# Side-chain replacements in an antibody against a DeoR-family regulator

The target was a DeoR-family transcriptional regulator from Gammaproteobacteria, possibly a single domain of it.

Target sequence: MTRQCIQQVHFSKAFIGIDGWQPETGFTGRDMMRTDVVNAVLEKECEAIVLTDSSKFGAVHSYSIGPVERFNRVITDSKIRASDLMYLEHSKLTVHVVDI

Starting antibody Fv, numbered sequentially along each chain: VH: QVQLQESGPGLVAPSQSLSITCTVSGFELKSNVFNWVRQPPGKGLEWLGMIFGEGYTSYNSALKSRLSISKDNSKSQVFLKMNSLHTDDTARYYCARMLESDALYWGQGTTLTVSS VL: DIVLTQSPASLSASVGETVTITCRASGNNDDELAWYQQKQGKSPQLLVYYANSLDDGVPSRFSGSGSGTQYSLKINSLQPDDFGSYYCQHNEGLQITFGGGTKLEIK

Predicted starting complex, target first:
């Protein structure tokens, strides 16, 4: 779906996958084309929800997904490091941890 | 300077419930992670659980069914509740703040004796 | 679940000696290991974090080492004030585990 197609569609929530996150760089992706589609989705008026496994926290990849302030919630699993969860909370994101 | 002060009932009968309060000063409760740890007399340390700034909790799986950790940000207090007390729950109970290194900064602890 | 095995459970040593306490993890972790000293009647005090980083104010005669599943705390030139109990701590996700402790008695 191109940026033009995304601009013509309405939705209330978007679930966003990421490849990496660090406090300094925010959310990142490893594929430029998929990241561009994600950033186009983030331009819409919708609730932006990160849905990812905890292995992505601490990783950094080439393409920015963001900004962090654009996102509303993060859903991840209980293998997340306590310090990463603490940093996410300091970024004013609502974090939901699912036991695994 | 951060201060962690635990307070509790001291002596409780078996089968009753425990409530211990950790009063925090020098830091905002909302932006920090707090832990509860206990130490039976002459024995080692046992982690009980933690609570995060937005209220997420994680518990020691062996004790999870009897534990509840909560907080009141406006009073700068963290609470530990434990149900169905046994004499084996006799211990010193510590509140501890988690550092960015995931290590702990400990309060002074308060002693609970479970005895008839 | 990761289990921490500390050894020895107790030891006696003289002032001026060097001792080493070990902590073995049943599973690997990325240097998420801390060491604590607990003097009798007191709360634990942080000595080492990240396996080998000394906390502020800790004497340089203390040192931590190791990685993966094997970690050590070394105390050079034991002082009378060093006796007490020592604990390692490991974090896995949102769970904390302590070693069983090592009681250090000074002759």
């Amino acid at each position: 779906m191109t940026r033009q197609c995304i601009q013509q569609v309405h939705f209330s929530k978007a679930f966003i996958g990421i490849d990496g996150w660090q406090p300094e760089t925010g959310f990142t992706g490893r594929d430029m084309m998929r990241t561009d589609v994600v950033n186009a989705v983030l331009e819409k008026e919708c609730e932006a929800i990160v849905l990812t496994d905890s292995s992505k926290f601490g990783a950094v990849h080439s393409y920015s997904i963001g900004p962090v302030e654009r996102f509303n919630r993060v859903i991840t699993d209980s293998k997340i490091r306590a310090s990463d969860l603490m940093y996410l909370e300091h970024s004013k994101l609502t974090v939901h941890v699912v036991d695994i | 300077q951060v201060q962690l002060q635990e307070s509790g009932p001291g002596l409780v009968a078996p089968s009753q419930s425990l409530s211990i309060t950790c009063t925090v000063s020098g830091f905002e409760l909302k932006s920090n992670v707090f832990n509860w740890v206990r130490q039976p007399p002459g024995k080692g340390l046992e982690w009980l659980g933690m609570i995060f700034g937005e209220g997420y909790t994680s518990y020691n799986s062996a004790l999870k069914s009897r534990l509840s950790i909560s907080k009141d940000n406006s009073k700068s207090q963290v609470f530990l509740k434990m149900n169905s007390l046994h004499t084996d729950d006799t211990a010193r109970y510590y509140c501890a703040r988690m550092l960015e290194s995931d290590a702990l900064y400990w309060g002074q602890g308060t002693t609970l004796t479970v005895s008839s | 679940d990761i289990v921490l095995t500390q050894s020895p459970a107790s030891l006696s040593a003289s002032v001026g000696e060097t001792v080493t306490i070990t902590c073995r993890a049943s599973g690997n972790n990325d240097d998420e290991l801390a060491w604590y000293q607990q003097k009798q009647g007191k709360s634990p005090q942080l000595l080492v974090y990240y396996a080998n980083s000394l906390d502020d104010g800790v004497p340089s005669r203390f040192s931590g080492s190791g990685s993966g599943t094997q970690y050590s705390l070394k105390i050079n030139s034991l002082q009378p004030d060093d006796f007490g109990s020592y604990y390692c701590q490991h974090n896995e996700g949102l769970q904390i585990t302590f070693g069983g402790g090592t009681k250090l008695e000074i002759k």

All interfaces were computer models, and their effects on binding were predicted rather than measured.

## The heavy-chain loops and the charged contacts

The first variant combined heavy-chain G53F and Y56F. Gly53 had made a backbone hydrogen bond to target Glu89, and Tyr56 had rested against target Val97. Under these replacements, predicted affinity hardly moved, and the starting design remained the running best. Phe53 kept the bond and packed against target Glu89 and His90, while Phe56 touched target Leu85 and Val97. Heavy-chain Ser31 lost its bond to target His90, perhaps offsetting the added packing.

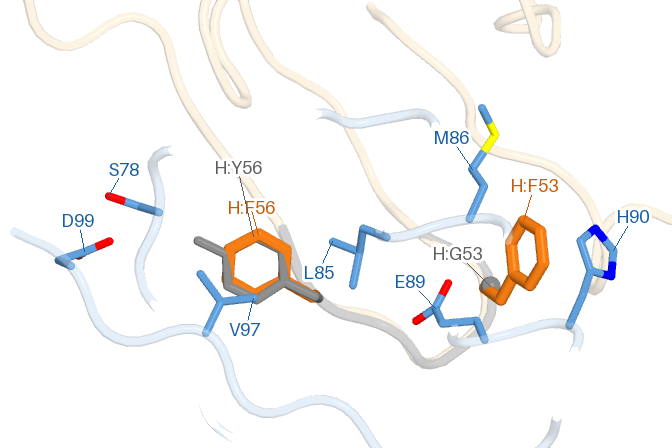
Heavy-chain G53F and Y56F near target Leu85, Glu89, His90 and Val97, with old side chains gray, new ones orange and target residues blue. Each close-up shows one of several predicted models, with close polar atoms joined by dashes; the text counts only contacts that most of the models share.

Next came heavy-chain D102K with light-chain E32D. Asp102 had hydrogen-bonded to the backbone of target Ser83, and Glu32 had formed a salt bridge with target Arg81. The pair was expected to weaken the complex. No reliable binding geometry emerged, although a new positive charge near target Arg81 may have been unfavorable.

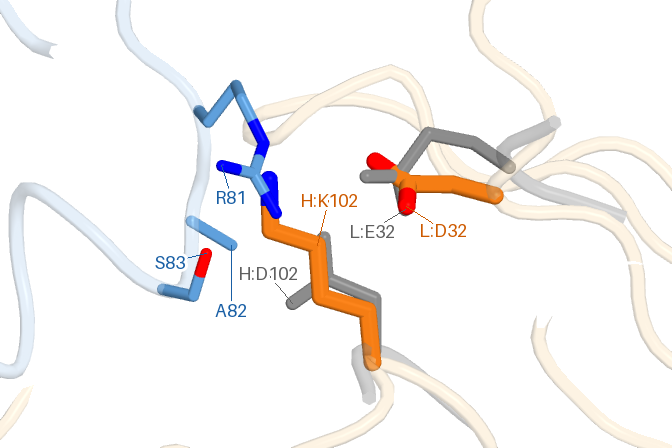
Heavy-chain D102K and light-chain E32D, superimposed on the earlier pose, near target Arg81 and Ser83.

Heavy-chain S31D and Y56K altered the serine whose backbone bonded to target His90 and the tyrosine beside target Val97. In this mutant, modelled binding was roughly preserved. Lys56 formed a salt bridge with target Glu89 and bonded to the backbone of target Val95. However, Asp31 only grazed the target and heavy-chain Gly53 lost its hydrogen bond, so gains and losses may have cancelled.

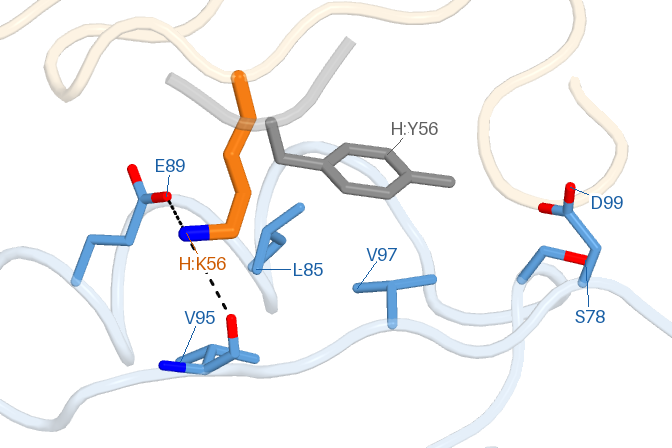
Heavy-chain Y56K near target Glu89, Val95 and Val97.

## The loops facing target Ala82 and Glu89

Light-chain G93V replaced a glycine that had lightly brushed the target from Ser78 to Ala82. Incorporating it was predicted to reduce affinity sharply. The antibody could not be placed with confidence. Valine branches close to the backbone and may have crowded this spot or distorted the loop.

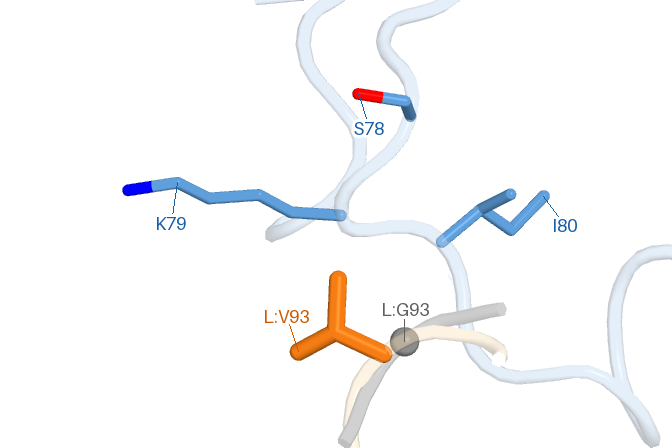
Light-chain G93V beside target Ser78, Lys79 and Ile80.

Heavy-chain E54Q changed a glutamate that had packed against target Glu89 and made a backbone hydrogen bond to it. Under E54Q, predicted affinity moved far upward, and the variant became the running best. Gln54 kept both contacts, touched target Thr94 and bonded to the backbone of target Leu93 and Val95. Elsewhere, heavy-chain Met98 reached target Met86, and light-chain Gly93 gained a backbone bond with target Ala82. The amide probably relieved repulsion between two carboxylates while supplying a hydrogen-bond donor that the glutamate side chain lacked.

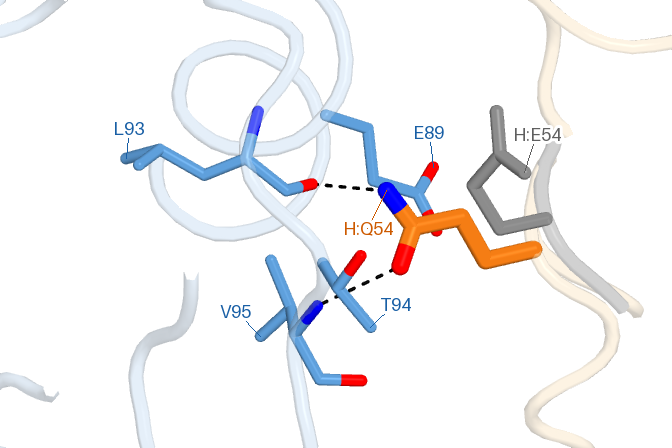
Heavy-chain E54Q with target Glu89, Leu93, Thr94 and Val95.

Heavy-chain G53A and E100M were added to that design, in which Gly53 bonded to target Glu89 and Glu100 lay against target Tyr87. They were expected to strengthen the complex, and both joined E54Q in the running best. Ala53 kept its bond and added packing on target Glu89, while Met100 covered target Met86 and Tyr87. Heavy-chain Phe52 also reached target Met86, though heavy-chain Ser31 lost its hydrogen bond. Better nonpolar contact was a likely cause, but neither replacement was tested alone.

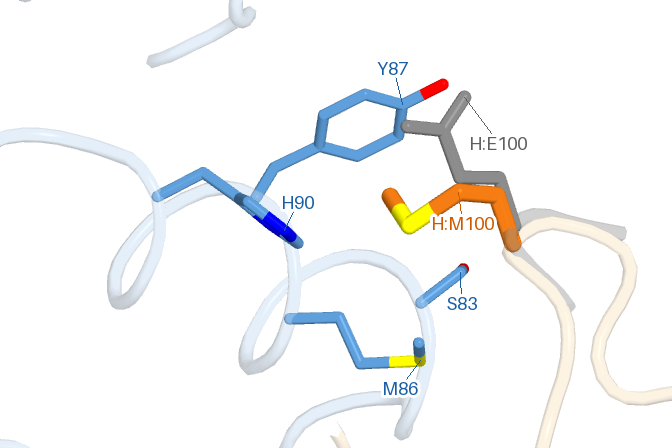
Heavy-chain E100M near target Ser83, Met86, Tyr87 and His90.

Light-chain L94P replaced a leucine nestled against target Ile80, Ala82 and Leu85. In this mutant, computed binding was greatly diminished. No dependable structure of the complex resulted. Proline probably surrendered hydrophobic contact, and its ring may also have constrained the loop.

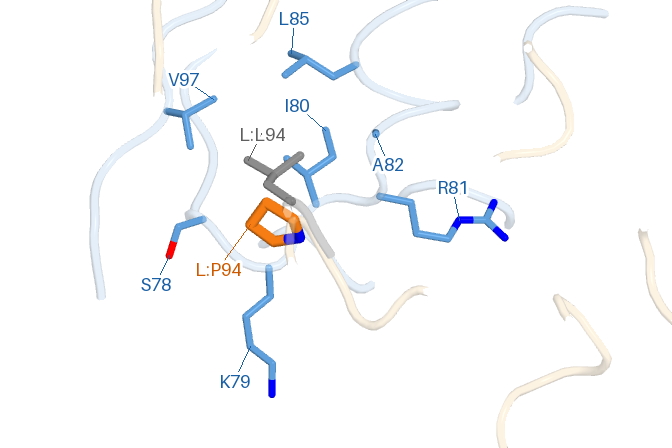
Light-chain L94P with target Ile80, Ala82 and Leu85.

Light-chain G93R changed the glycine that now shared a backbone hydrogen bond with target Ala82. Incorporating it did not appreciably alter predicted affinity. Arg93 lost that bond and lay against target Lys79 despite their like charges. Unlike valine, which was tested in the starting design, arginine is unbranched near the backbone and may therefore have fitted more easily.

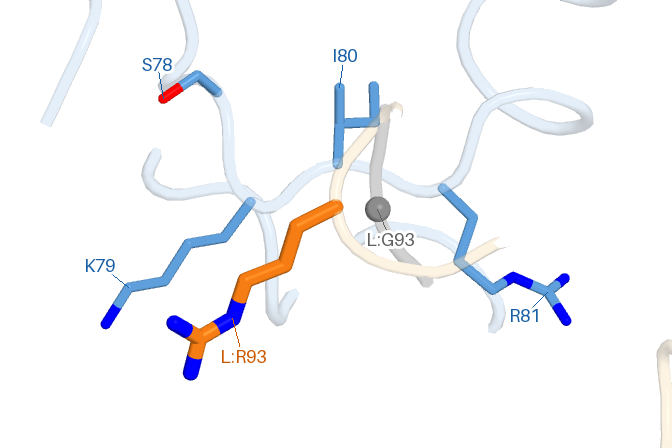
Light-chain G93R beside target Ser78, Lys79, Ile80 and Arg81.

## The interface rim and the patch around target Leu85

Heavy-chain S31D was then tested alone, at a serine that now only skimmed target His90. Under S31D, predicted affinity stayed about level. Asp31 made the same marginal contact, which suggested that this side chain contributed little.

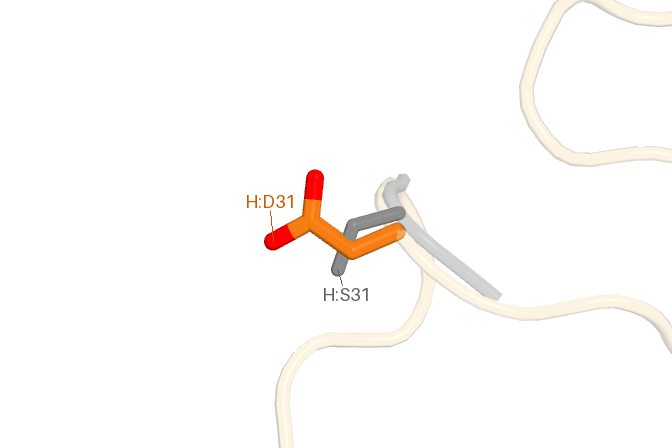
Heavy-chain S31D, with no target residue near enough to be drawn.

Heavy-chain Y56R replaced a tyrosine that, in the running best, both touched target Val97 and hydrogen-bonded to target Asp99. The replacement was expected to weaken the complex. Yet Arg56 kept the packing, bonded to the backbone of target Val97 and formed a salt bridge with target Asp99. These contacts did not explain the decline.

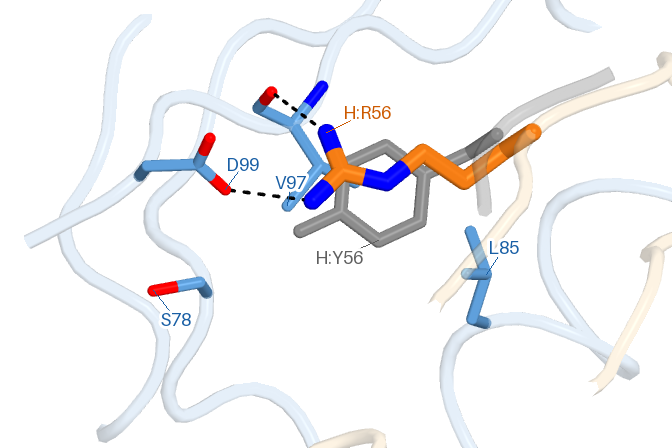
Heavy-chain Y56R near target Leu85, Val97 and Asp99.

Light-chain E32D and G93R together changed the salt-bridge partner of target Arg81 and the backbone partner of target Ala82. In this mutant, predicted binding was essentially preserved. Asp32 made no persistent contact, presumably being too short, and Arg93 again leaned on target Lys79. Neither original interaction appeared indispensable.

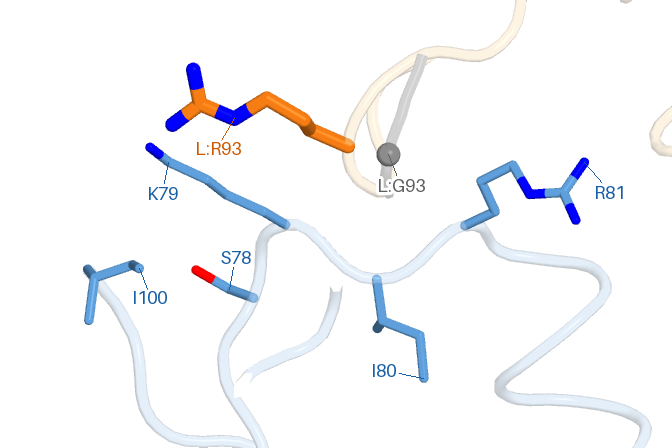
Light-chain G93R near target Lys79, Ile80 and Arg81.

Heavy-chain Y56N was paired with light-chain L94P. Tyr56 had contacted target Val97 and Asp99, and Leu94 had covered target Ile80, Ala82 and Leu85. Incorporating both was predicted to reduce affinity greatly. The binding geometry was uncertain. Because L94P alone had also caused a large decline, the effect of Asn56 could not be separated.

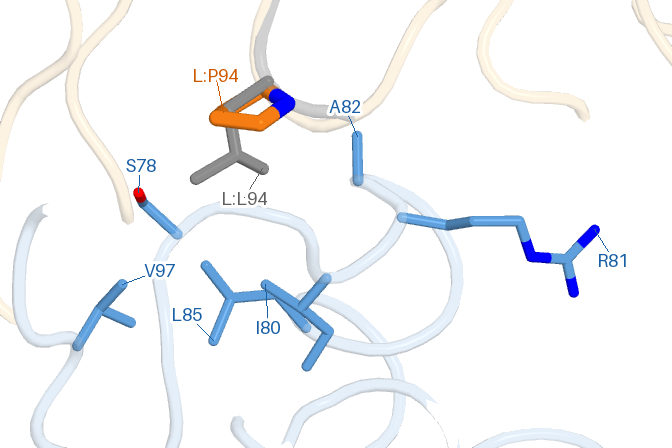
Light-chain L94P, superimposed on the earlier pose, near target Ile80, Ala82 and Leu85.

Heavy-chain L99D replaced a leucine at the fringe of target Met86. Under L99D, computed affinity scarcely moved. Asp99 remained peripheral, which may explain why its charge was tolerated. Heavy-chain Met98 lost its packing on target Met86, and heavy-chain Asp102 its bond to target Ser83, without evident cost.

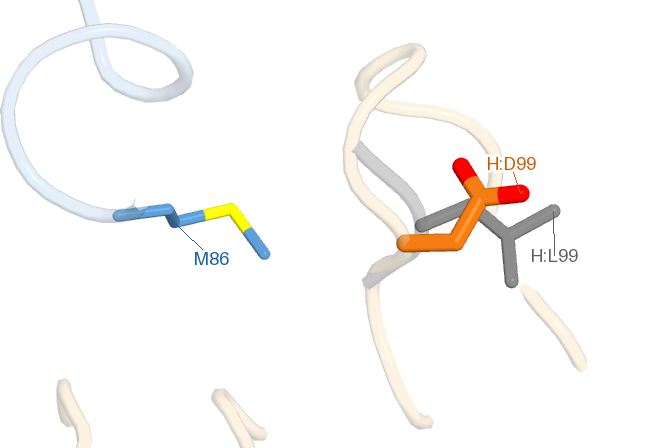
Heavy-chain L99D beside target Met86.

Heavy-chain Y56W enlarged the aromatic residue contacting target Val97 and Asp99. It was expected to weaken the complex. Trp56 packed against target Ser78 and Val97 and bonded to the latter's backbone, but made no bond to target Asp99. Since arginine had engaged that aspartate and still fared worse, fit may have mattered more here than any single bond.

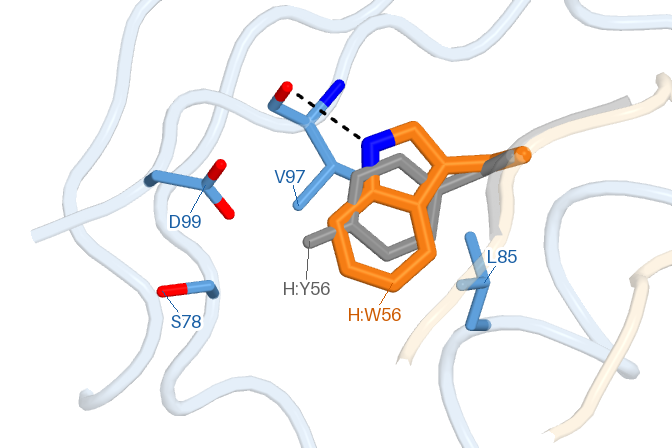
Heavy-chain Y56W with target Ser78, Leu85, Val97 and Asp99.

Light-chain L94R returned to the leucine lying on target Ile80, Ala82 and Leu85. In this mutant, predicted binding was severely diminished. As with proline, no trustworthy arrangement of the complex was found. Both results suggested that this nonpolar patch needed a hydrophobic partner of about leucine's reach, and burying a charge there was probably costly.

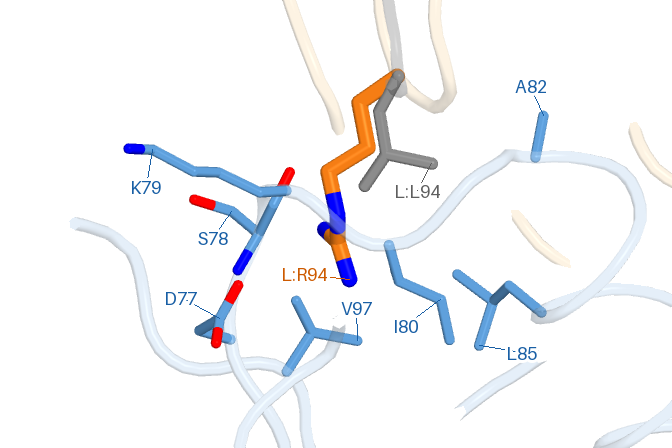
Light-chain L94R, superimposed on the earlier pose, beside target Ile80, Ala82 and Leu85.

## Target Arg81 and the adjoining helix

Light-chain E32D, now alone, shortened the glutamate paired with target Arg81. Incorporating it left predicted affinity about the same. Asp32 again had no lasting contact, so this salt bridge seemed dispensable. That pointed to heavy-chain D102K as the likelier cause of the decline when the two were combined, although the background differed.

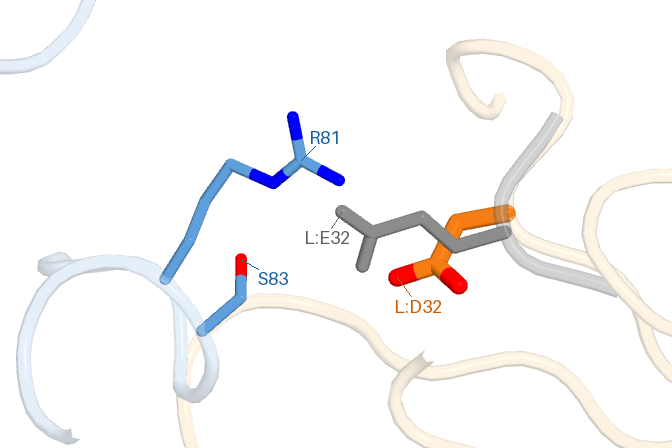
Light-chain E32D near target Arg81 and Ser83.

Heavy-chain F52W enlarged a ring that lay across target Ala82, Leu85, Met86 and Glu89. Under F52W, predicted affinity moved downward. Trp52 touched the same residues, but heavy-chain Ala53 and Met100 lost their packing on target Glu89 and Tyr87, respectively, and light-chain Glu32 lost its salt bridge. The bulkier ring may have nudged neighboring loops away from the helix.

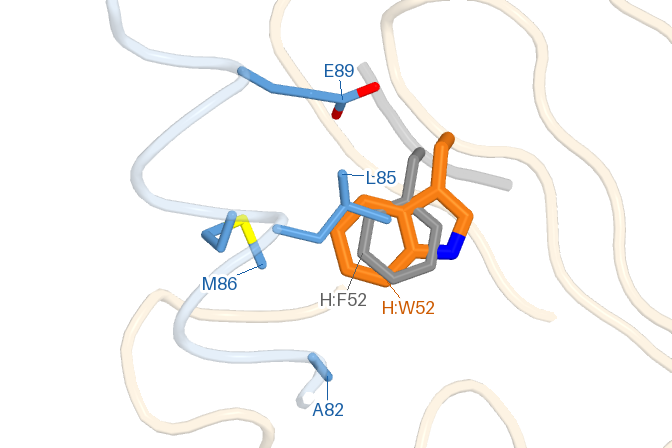
Heavy-chain F52W against target Ala82, Leu85, Met86 and Glu89.

## The interface as a whole

The best design carried heavy-chain G53A, E54Q and E100M. It was predicted to bind far better than the start, and its interface was modelled with confidence.

Final sequence: VH: QVQLQESGPGLVAPSQSLSITCTVSGFELKSNVFNWVRQPPGKGLEWLGMIFAQGYTSYNSALKSRLSISKDNSKSQVFLKMNSLHTDDTARYYCARMLMSDALYWGQGTTLTVSS VL: DIVLTQSPASLSASVGETVTITCRASGNNDDELAWYQQKQGKSPQLLVYYANSLDDGVPSRFSGSGSGTQYSLKINSLQPDDFGSYYCQHNEGLQITFGGGTKLEIK

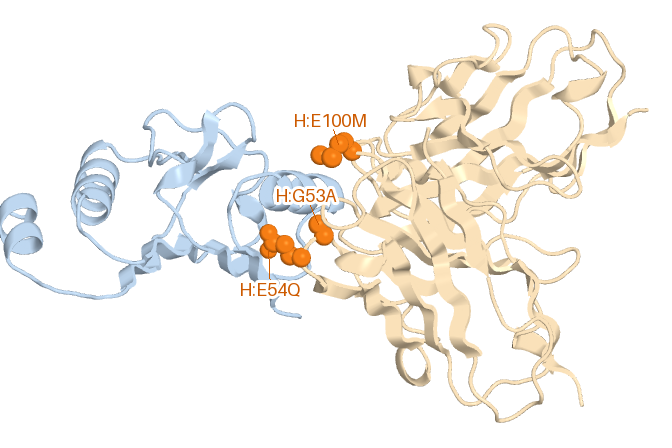
The final complex, with the target pale blue, the antibody pale orange and side chains differing from the start as orange spheres.

The predictions favored a hydrophobic center of well-fitted side chains: light-chain Leu94 on target Ile80, Ala82 and Leu85, and heavy-chain Phe52 along the helix. Heavy-chain Val33, Met98 and Met100 gathered around target Met86, with Met100 and heavy-chain Ala53 favored as a pair. The clearest single gain came from a neutral amide at heavy-chain position 54, beside target Glu89 and bonded to the backbone of target Leu93 and Val95. Tyrosine suited heavy-chain position 56, although phenylalanine and lysine were tolerated in double replacements of the starting design.

At the rim, light-chain Asp30 and Glu32 paired with target Arg81, but Glu32 could be shortened, and heavy-chain positions 31 and 99 accepted aspartate. In the light chain, the predictions disfavored proline or arginine at position 94 and valine at 93. In the heavy chain, they disfavored glutamate at 54, tryptophan at 52, arginine or tryptophan at 56, and probably lysine at 102.